Biochemist: A tryptophan sits on the β-sheet of our target, a Holliday junction resolvase, with glutamates for neighbours. How does the 82-residue minibinder meet that surface?

The target sequence is: MGAVRMTHKGKFKDKNAQRYLAYKSAIQWQLKQQLKGHKLFTGPVHVEIWFNMPIPASWSGKKKAEAVGTRHCKKPDIDNLTKGLFDSLNQLIWTDDNQVASMTVYKVYAESPGIEVLVKEVAA

The starting binder is: SEKEELERLVEELRPILRKDDLAVMKVAKEKGMTKNEFMAKLNIKLYELSGLAFVYIPPGFAIGKLKEEAKEVVDKILKIIQ

Structure prediction before any mutation:
Amino acid sequence: MGAVRMTHKGKFKDKNAQRYLAYKSAIQWQLKQQLKGHKLFTGPVHVEIWFNMPIPASWSGKKKAEAVGTRHCKKPDIDNLTKGLFDSLNQLIWTDDNQVASMTVYKVYAESPGIEVLVKEVAA
Amino acid sequence: SEKEELERLVEELRPILRKDDLAVMKVAKEKGMTKNEFMAKLNIKLYELSGLAFVYIPPGFAIGKLKEEAKEVVDKILKIIQ
Repeated sequence: MGAVRMTHKGKFKDKNAQRYLAYKSAIQWQLKQQLKGHKLFTGPVHVEIWFNMPIPASWSGKKKAEAVGTRHCKKPDIDNLTKGLFDSLNQLIWTDDNQVASMTVYKVYAESPGIEVLVKEVAA
Repeated sequence: SEKEELERLVEELRPILRKDDLAVMKVAKEKGMTKNEFMAKLNIKLYELSGLAFVYIPPGFAIGKLKEEAKEVVDKILKIIQ
């Protein structure tokens, strides 16, 4: 629960937590659709993640074009994004997060923002 | 092999999704399915051949500028997964 204080619900007023819940719900809906008929991974996996981040609308067309595919070095933090994504993946693509034996994670600017997740079974 | 070809085609699809995920949706619709139905069929075959899954969580809307590129890749993938 590293991305937000989701376990403290009593007097919760954090706007980031509202965005987190919408984020999780959207991810889980997409996972359910795209993995229809797919069996859960039950053994060790490697996960590759790309966080394709939006390019600020205020940037010039030339600056936007130059930014595509370059490293995104601003908030939100890549570890927080990864934690939130794992909360969404758990029990929808694999049984438990502890199955993730290795991972690679990228955060880059993209013209069409989104999240790519590639999961591969690996040998124990 | 079919495994290696499908994996390569997924790697070709990914930059198209990064630039214009709507193009993939439009091409899938022309083939009589939603993008998510296309992805589900792809994932069944990826698991069978390679022990892989690939999902793409889209941001919302974009203009479908890369439709012809998407069509070529999606057509090749469909030949393997259908």

Structural biologist: Every structure and every effect on binding we discuss is computed, with nothing measured. The binder's first helix brings R18 against that tryptophan, target W50, and R14 to target E48 and E116. Binder residues 52 to 59 form a strand that pairs with the target's last strand, while the binder's third helix rests around target Q34.

Biochemist: Is the F54R+V55L variant predicted to bind the target more strongly?

Structural biologist: No, it is predicted to bind far more weakly, so the start remains the running best. Binder F54 originally lies against target E116 and L118. Binder V55 nestles among target L31, Q34, L35 and V117, pairing backbones with the last. The variant cannot be placed reliably. Leucine may crowd the valine's site, but the two mutations cannot be judged separately.

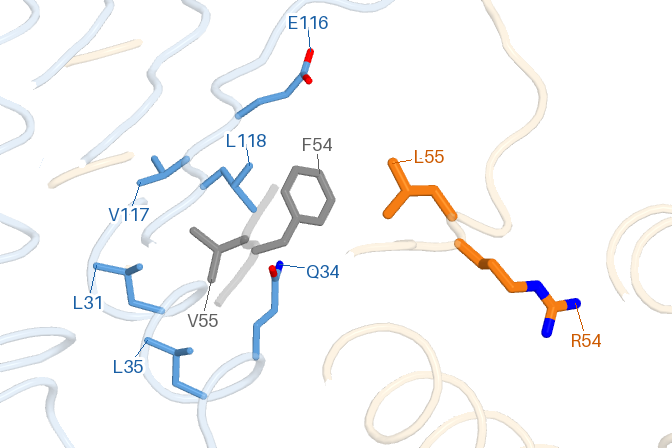
F54R+V55L is laid onto the earlier pose near target L31, Q34, E116 and L118, with old side chains gray, new ones orange and target residues blue. Here and below, any dashes link polar atoms that lie close in one sampled model; only those that persist from model to model count as bonds in the text.

Biochemist: Does Y56L weaken binding?

Structural biologist: Yes, predicted binding falls sharply, and tyrosine stays. Binder Y56 rests on target I115 and E116 and hydrogen-bonds to the backbone of target S112. With leucine, no dependable complex emerges. I infer that a short, branched side chain cannot replace a broad aromatic surface here.

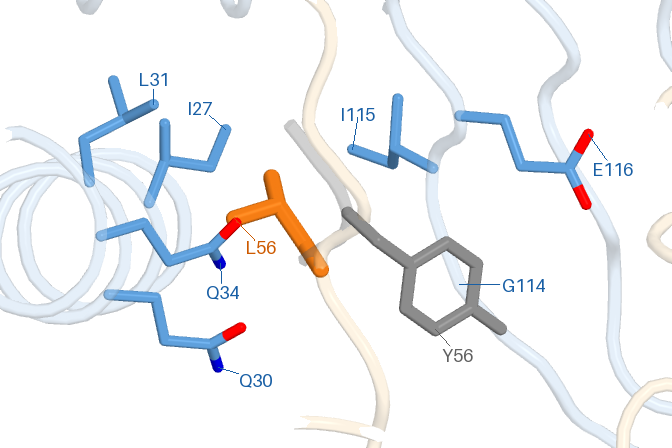
Y56L is shown with target Q34, G114, I115 and E116.

Biochemist: Will L52M let the binder engage the target more strongly?

Structural biologist: Yes, more strongly in the prediction, and this design becomes the running best. The leucine touches target K120, whereas methionine also reaches target L118. Its longer, flexible chain probably spans the nonpolar parts of these neighbours on the same face of the strand.

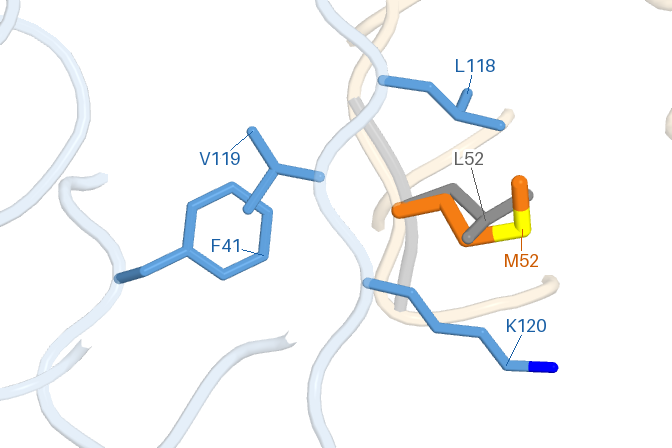
L52M is shown with target F41, L118, V119 and K120.

Biochemist: How would you evaluate the effect of A62G on affinity?

Structural biologist: There is no discernible effect on computed affinity, so alanine is kept. Neither residue holds a steady target contact from this binder loop. Backbone hydrogen bonds to target S112 appear from binder L17 and F61 while that from binder D21 disappears, with no evident net benefit.

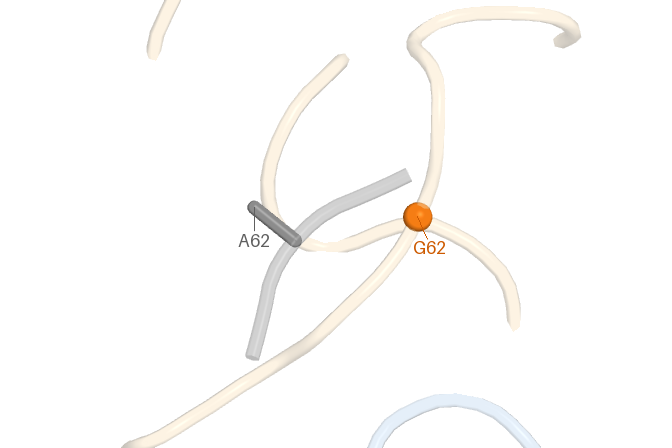
A62G is shown with the old binder laid onto the new pose and no target residue near enough to draw.

Biochemist: Good or bad for binding: N43S?

Structural biologist: Very bad, by prediction, and it is dropped. Binder N43, in the third helix, hydrogen-bonds to the backbone of target Q34 and touches target L35. Serine bonds to target H38 instead, and binder Y47 loses its hydrogen bond to target E121. Binder A53 and F54 lose some packing too. Serine may be too short to reach the original partner, letting the interface shift.

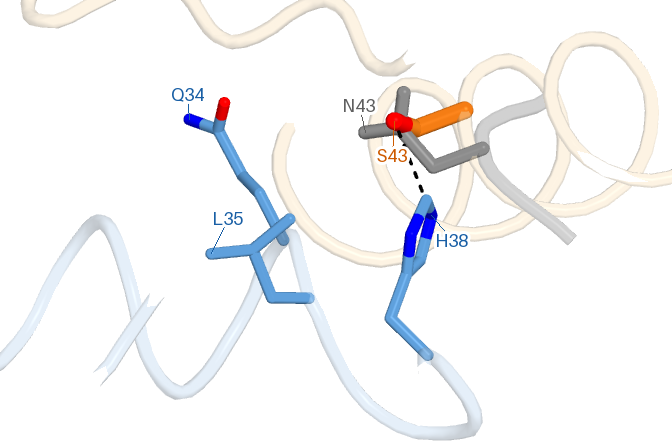
N43S is shown with target Q34, L35 and H38.

Biochemist: Is the Y56W variant predicted to bind more strongly?

Structural biologist: No, it is predicted to be comparable, and the running best stands. Tryptophan gives up the hydrogen bond to target S112 and contact with target I115, but covers target P113, G114 and E116. Set beside leucine, this suggests that a large aromatic ring matters more than the tyrosine hydroxyl.

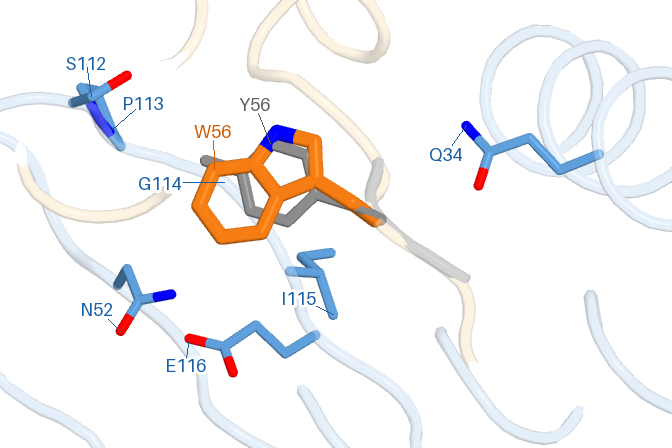
Y56W is shown with target Q34 and S112 through E116.

Biochemist: Does F54V weaken binding?

Structural biologist: No, modelled binding looks unaffected, though the mutation is not adopted. Valine only grazes target E116 and L118, where the phenylalanine ring sits. Binder R14 now settles against both, which may compensate, and valine's branched shape generally suits a strand.

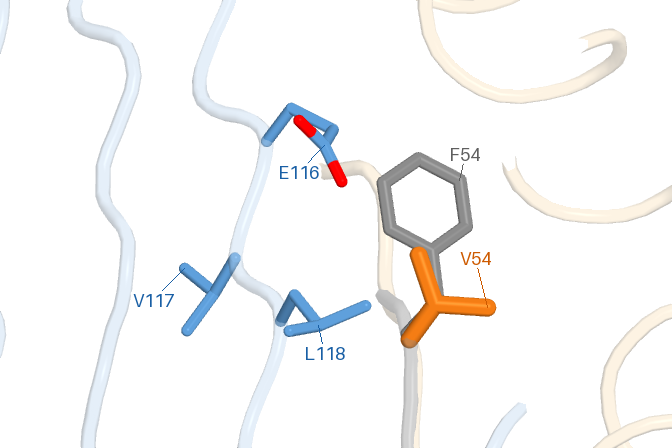
F54V is shown with target E116, V117 and L118.

Biochemist: Will V55R let the binder engage the target more strongly?

Structural biologist: No, it is expected to engage far less strongly, so valine stays. Binder V55 faces a largely nonpolar groove between target L31 and L35 on the helix and V117 on the strand. The arginine variant has no trustworthy bound arrangement. A long, charged side chain probably finds neither room nor a countercharge there.

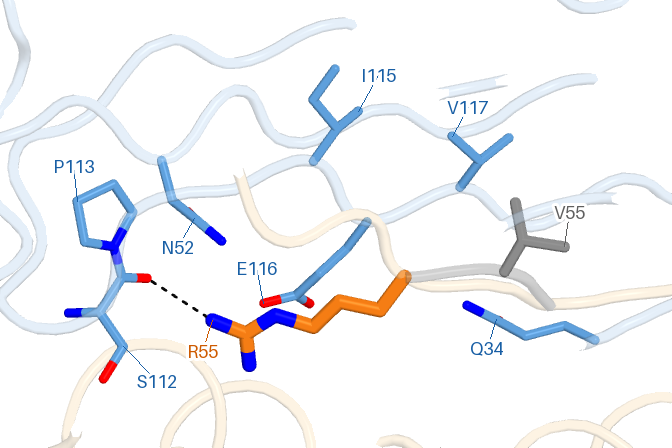
V55R is shown with target Q34, I115, E116 and V117.

Biochemist: What is the effect of L17G on affinity?

Structural biologist: Predicted affinity decreases, and leucine is retained. Binder L17, in the first helix, only brushes target S112, and glycine makes no lasting contact. However, binder R18 and D21 both lose backbone hydrogen bonds to that serine. Glycine may loosen the helix that positions them.

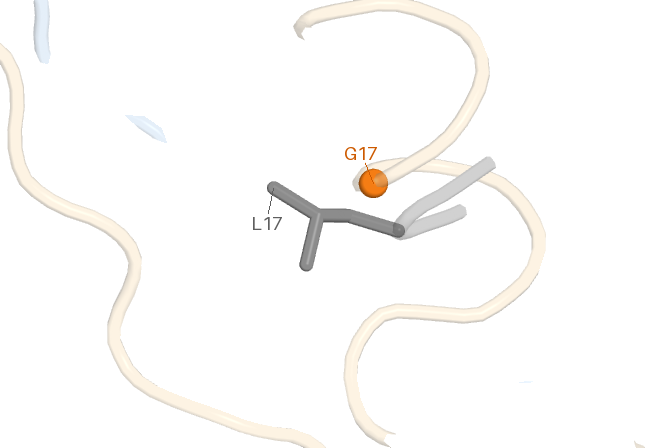
L17G is shown with no target residue close enough to draw.

Biochemist: Good or bad for binding: R18S+F54R?

Structural biologist: Bad by a wide margin in the prediction, so neither is kept. Binder R18 lies across target W50 and N52 and forms a salt bridge with target E116, while serine offers just a backbone hydrogen bond to that glutamate. Binder R54 touches target L118 but loses the phenylalanine's contact with E116. The salt bridge from binder R14 to target E48 also goes. Losing an arginine suited to both aromatic and acidic neighbours looks costly, but this pair cannot apportion the damage.

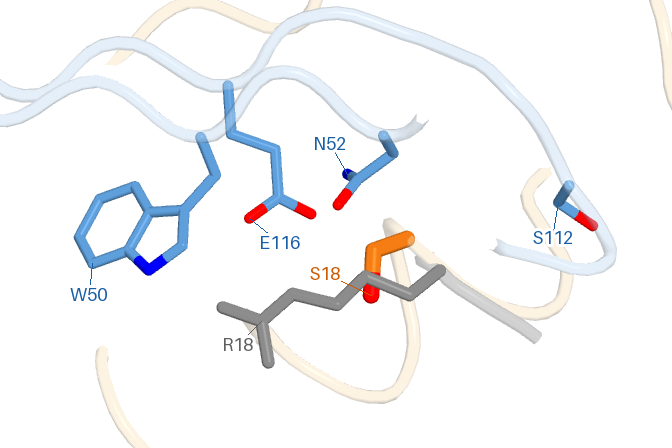
R18S is shown with target W50, N52, S112 and E116.

Biochemist: Is the M52D variant predicted to bind more strongly?

Structural biologist: No, its predicted binding is weaker, and methionine stays. Aspartate gains a salt bridge to target K120 and a backbone hydrogen bond to target H38, but leaves target L118. Binder Y47 and G51 lose their hydrogen bonds to target E121, and Y47 comes off target F41. The new charge pair apparently cannot repay those losses.

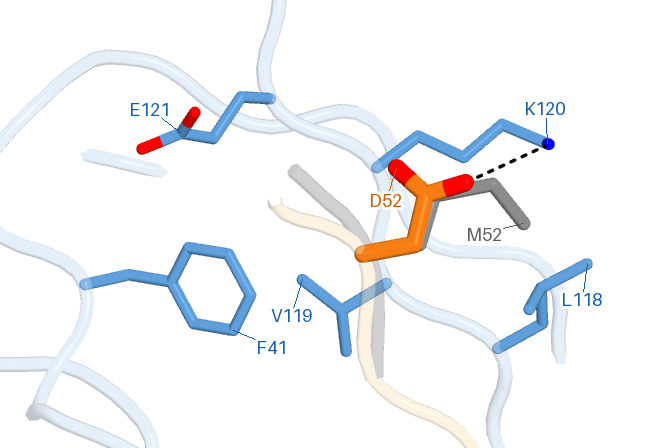
M52D is shown with target F41, L118, K120 and E121.

Biochemist: Does I44V weaken binding?

Structural biologist: No, computed binding looks unchanged, as is the running best. Either side chain meets target G37 from the binder's third helix, so isoleucine's extra carbon seems dispensable. A new backbone hydrogen bond from binder M52 to target H38 brings no apparent advantage.

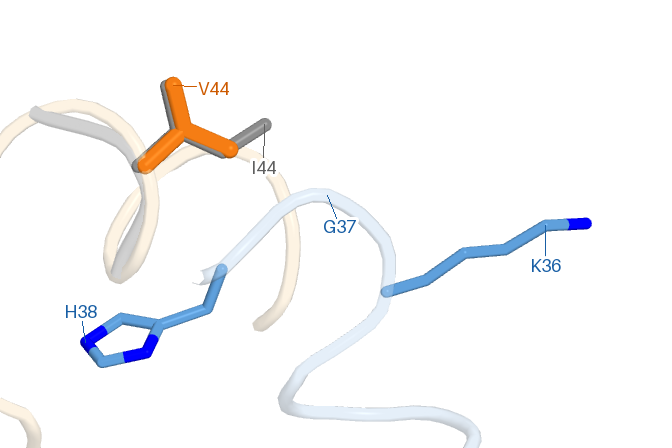
I44V is shown with target K36, G37 and H38.

Biochemist: Will R18V let the binder engage the target more strongly?

Structural biologist: No, less strongly as modelled, so arginine remains. Valine keeps the backbone bond to target S112 and touches target A110, but loses target W50, N52 and E116. Binder R14 moves onto target W50 and gives up its salt bridge with target E48, which now has the like-charged binder E11 nearby. This supports a role for both the reach and the charge of binder R18.

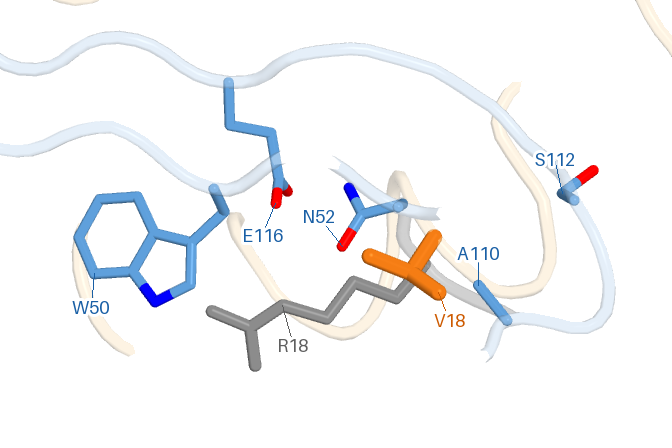
R18V is shown with target W50, N52, A110, S112 and E116.

Biochemist: Evaluate the effect of K35F+P59Q on affinity.

Structural biologist: Predicted affinity increases, and both mutations enter the running best. In the binder's third helix, K35 has no steady target contact, and F35 merely skims target Q34. At the strand's end, binder P59 touches only target P113. Glutamine adds target Y20, G114 and I115, plus a backbone hydrogen bond with P113. Proline lacks a backbone NH, so replacing it plausibly extends the strand pairing. Some contacts go, including binder P58 with target Q30. The visible gains centre on position 59, but neither mutation is isolated, so the credit belongs to the pair.

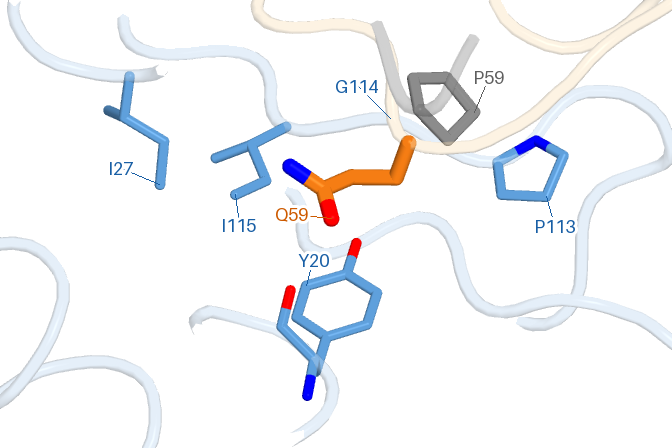
P59Q is shown with target Y20, I27, P113, G114 and I115.

Biochemist: Good or bad for binding: M52L?

Structural biologist: Neither, according to the prediction, and methionine is carried forward. Leucine again touches target K120 without reaching L118. Methionine's earlier advantage seems to depend on the rest of the binder, and the contacts do not explain why.

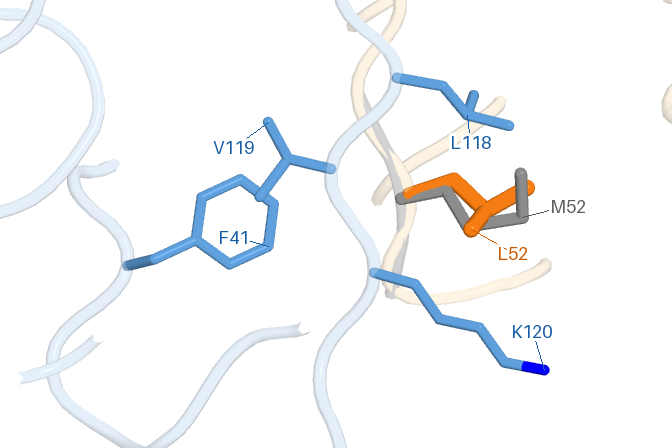
M52L is shown with target F41, L118, V119 and K120.

Biochemist: Is the A53Y variant predicted to bind more strongly?

Structural biologist: No, predicted binding is similar, so alanine stays. Tyrosine preserves the contacts with target H38 and F41 and the backbone pairing with target V119. It also reaches target L35 and hydrogen-bonds to target H38 and the K39 backbone. But binder I44 leaves target G37, and binder Y47 loses its bond to target E121. The gains and losses may cancel.

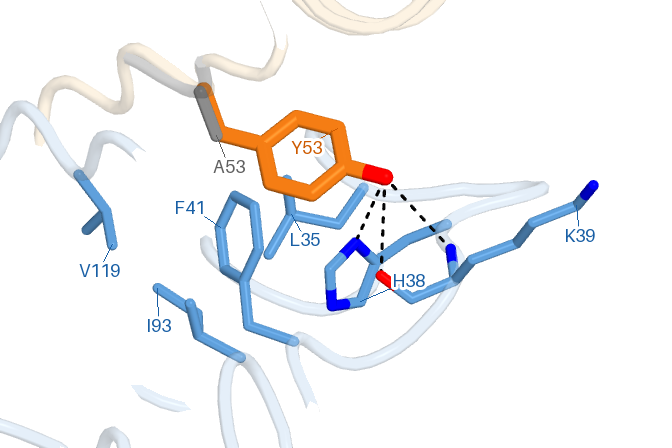
A53Y is shown with target L35, H38, K39, F41 and V119.

Biochemist: Does E11L weaken binding?

Structural biologist: No, binding looks unaffected in the prediction, and the running best holds. Binder E11, in the first helix, hardly reaches target L118, and leucine has no persistent partner. The position seems too peripheral for this swap to matter.

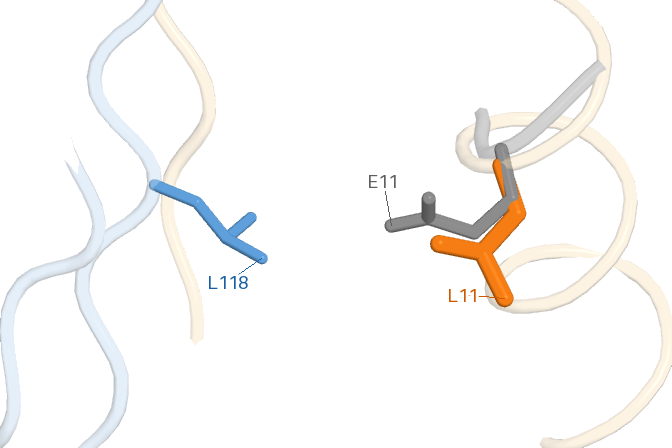
E11L is shown with target L118.

Biochemist: Will A62G, made on the present running best, let the binder engage more strongly?

Structural biologist: Yes, stronger binding is predicted, and the mutation is kept. Alanine here just brushes target S112, whereas glycine makes a backbone hydrogen bond to it. Some packing is lost, including binder I57 with target L31 and binder Q59 with target Y20. Glycine's flexibility may let the loop approach more closely. Since A62G is neutral before K35F+P59Q, that pair probably sets up the opportunity.

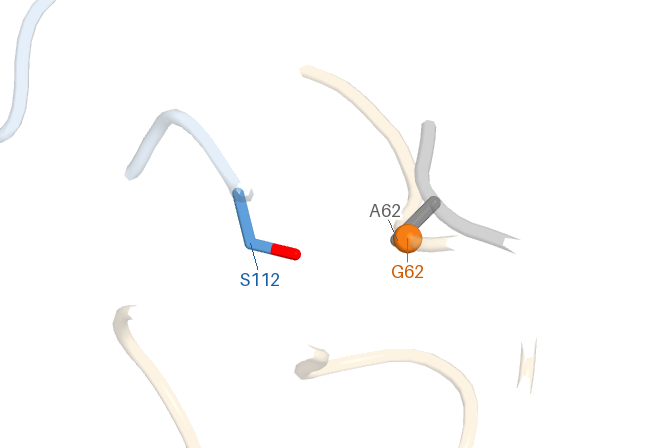
A62G is shown with target S112.

Biochemist: How does R14L affect affinity?

Structural biologist: No discernible change is predicted, and arginine stays. Leucine trades the salt bridges with target E48 and E116 for packing against target E116 and L118, while binder M52 loses touch with L118. Nonpolar contact may make up for charge pairs that water would partly screen anyway.

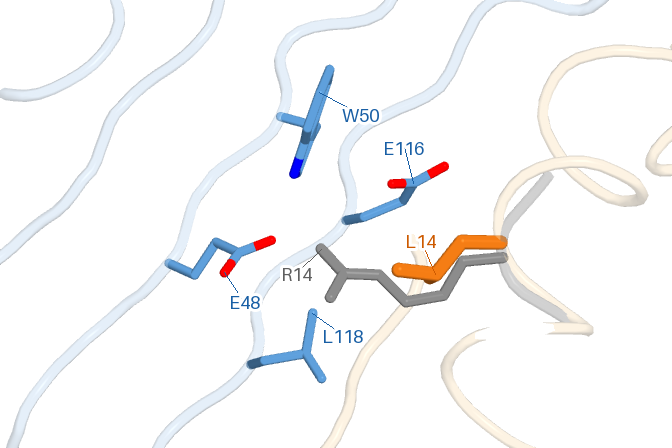
R14L is shown with target E48, W50, E116 and L118.

Biochemist: Which design comes out best overall?

Structural biologist: The one carrying K35F+L52M+P59Q+A62G. It is predicted to bind far better than the start, with a confidently modelled interface.

Its sequence is: SEKEELERLVEELRPILRKDDLAVMKVAKEKGMTFNEFMAKLNIKLYELSGMAFVYIPQGFGIGKLKEEAKEVVDKILKIIQ

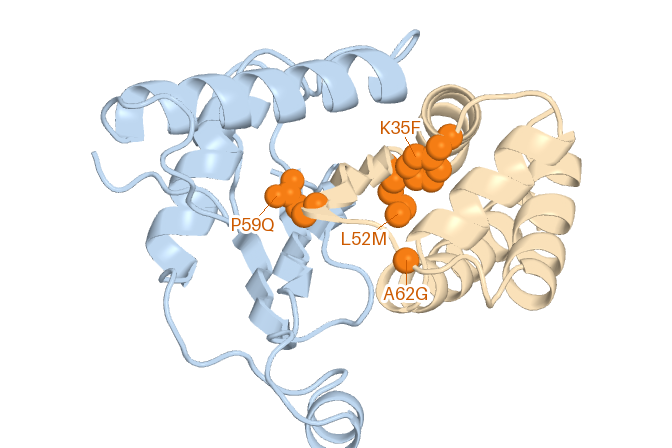
The whole final complex has the target in pale blue and the binder in pale orange, with side chains that differ from the start as orange spheres.

Biochemist: So what does this target want from a binder?

Structural biologist: The predictions favor a strand that pairs along the target from E121 to P113, through the backbones of binder residues 51, 53, 55, 57 and 59. Along it, they favor a compact nonpolar valine at 55, a large aromatic at 56, and methionine or leucine at 52. At its end they favor binder Q59, assessed only together with F35, and in that setting a glycine at 62 to approach target S112.

From the binder's helices, they favor R18 against target W50 and E116, N43 reaching the backbone of target Q34, and L17, probably as structural support. Binder positions 11, 14, 44 and 53 tolerate the substitutions tried, and 54 accepts valine.

They argue against arginine at binder position 55, leucine at 56, aspartate at 52, glycine at 17, and shorter side chains at 18 or 43. Arginine at 54 appears only in pairs that fare badly, so its own effect is unresolved. Throughout, a new salt bridge or hydrogen bond has to be weighed against the contacts it displaces.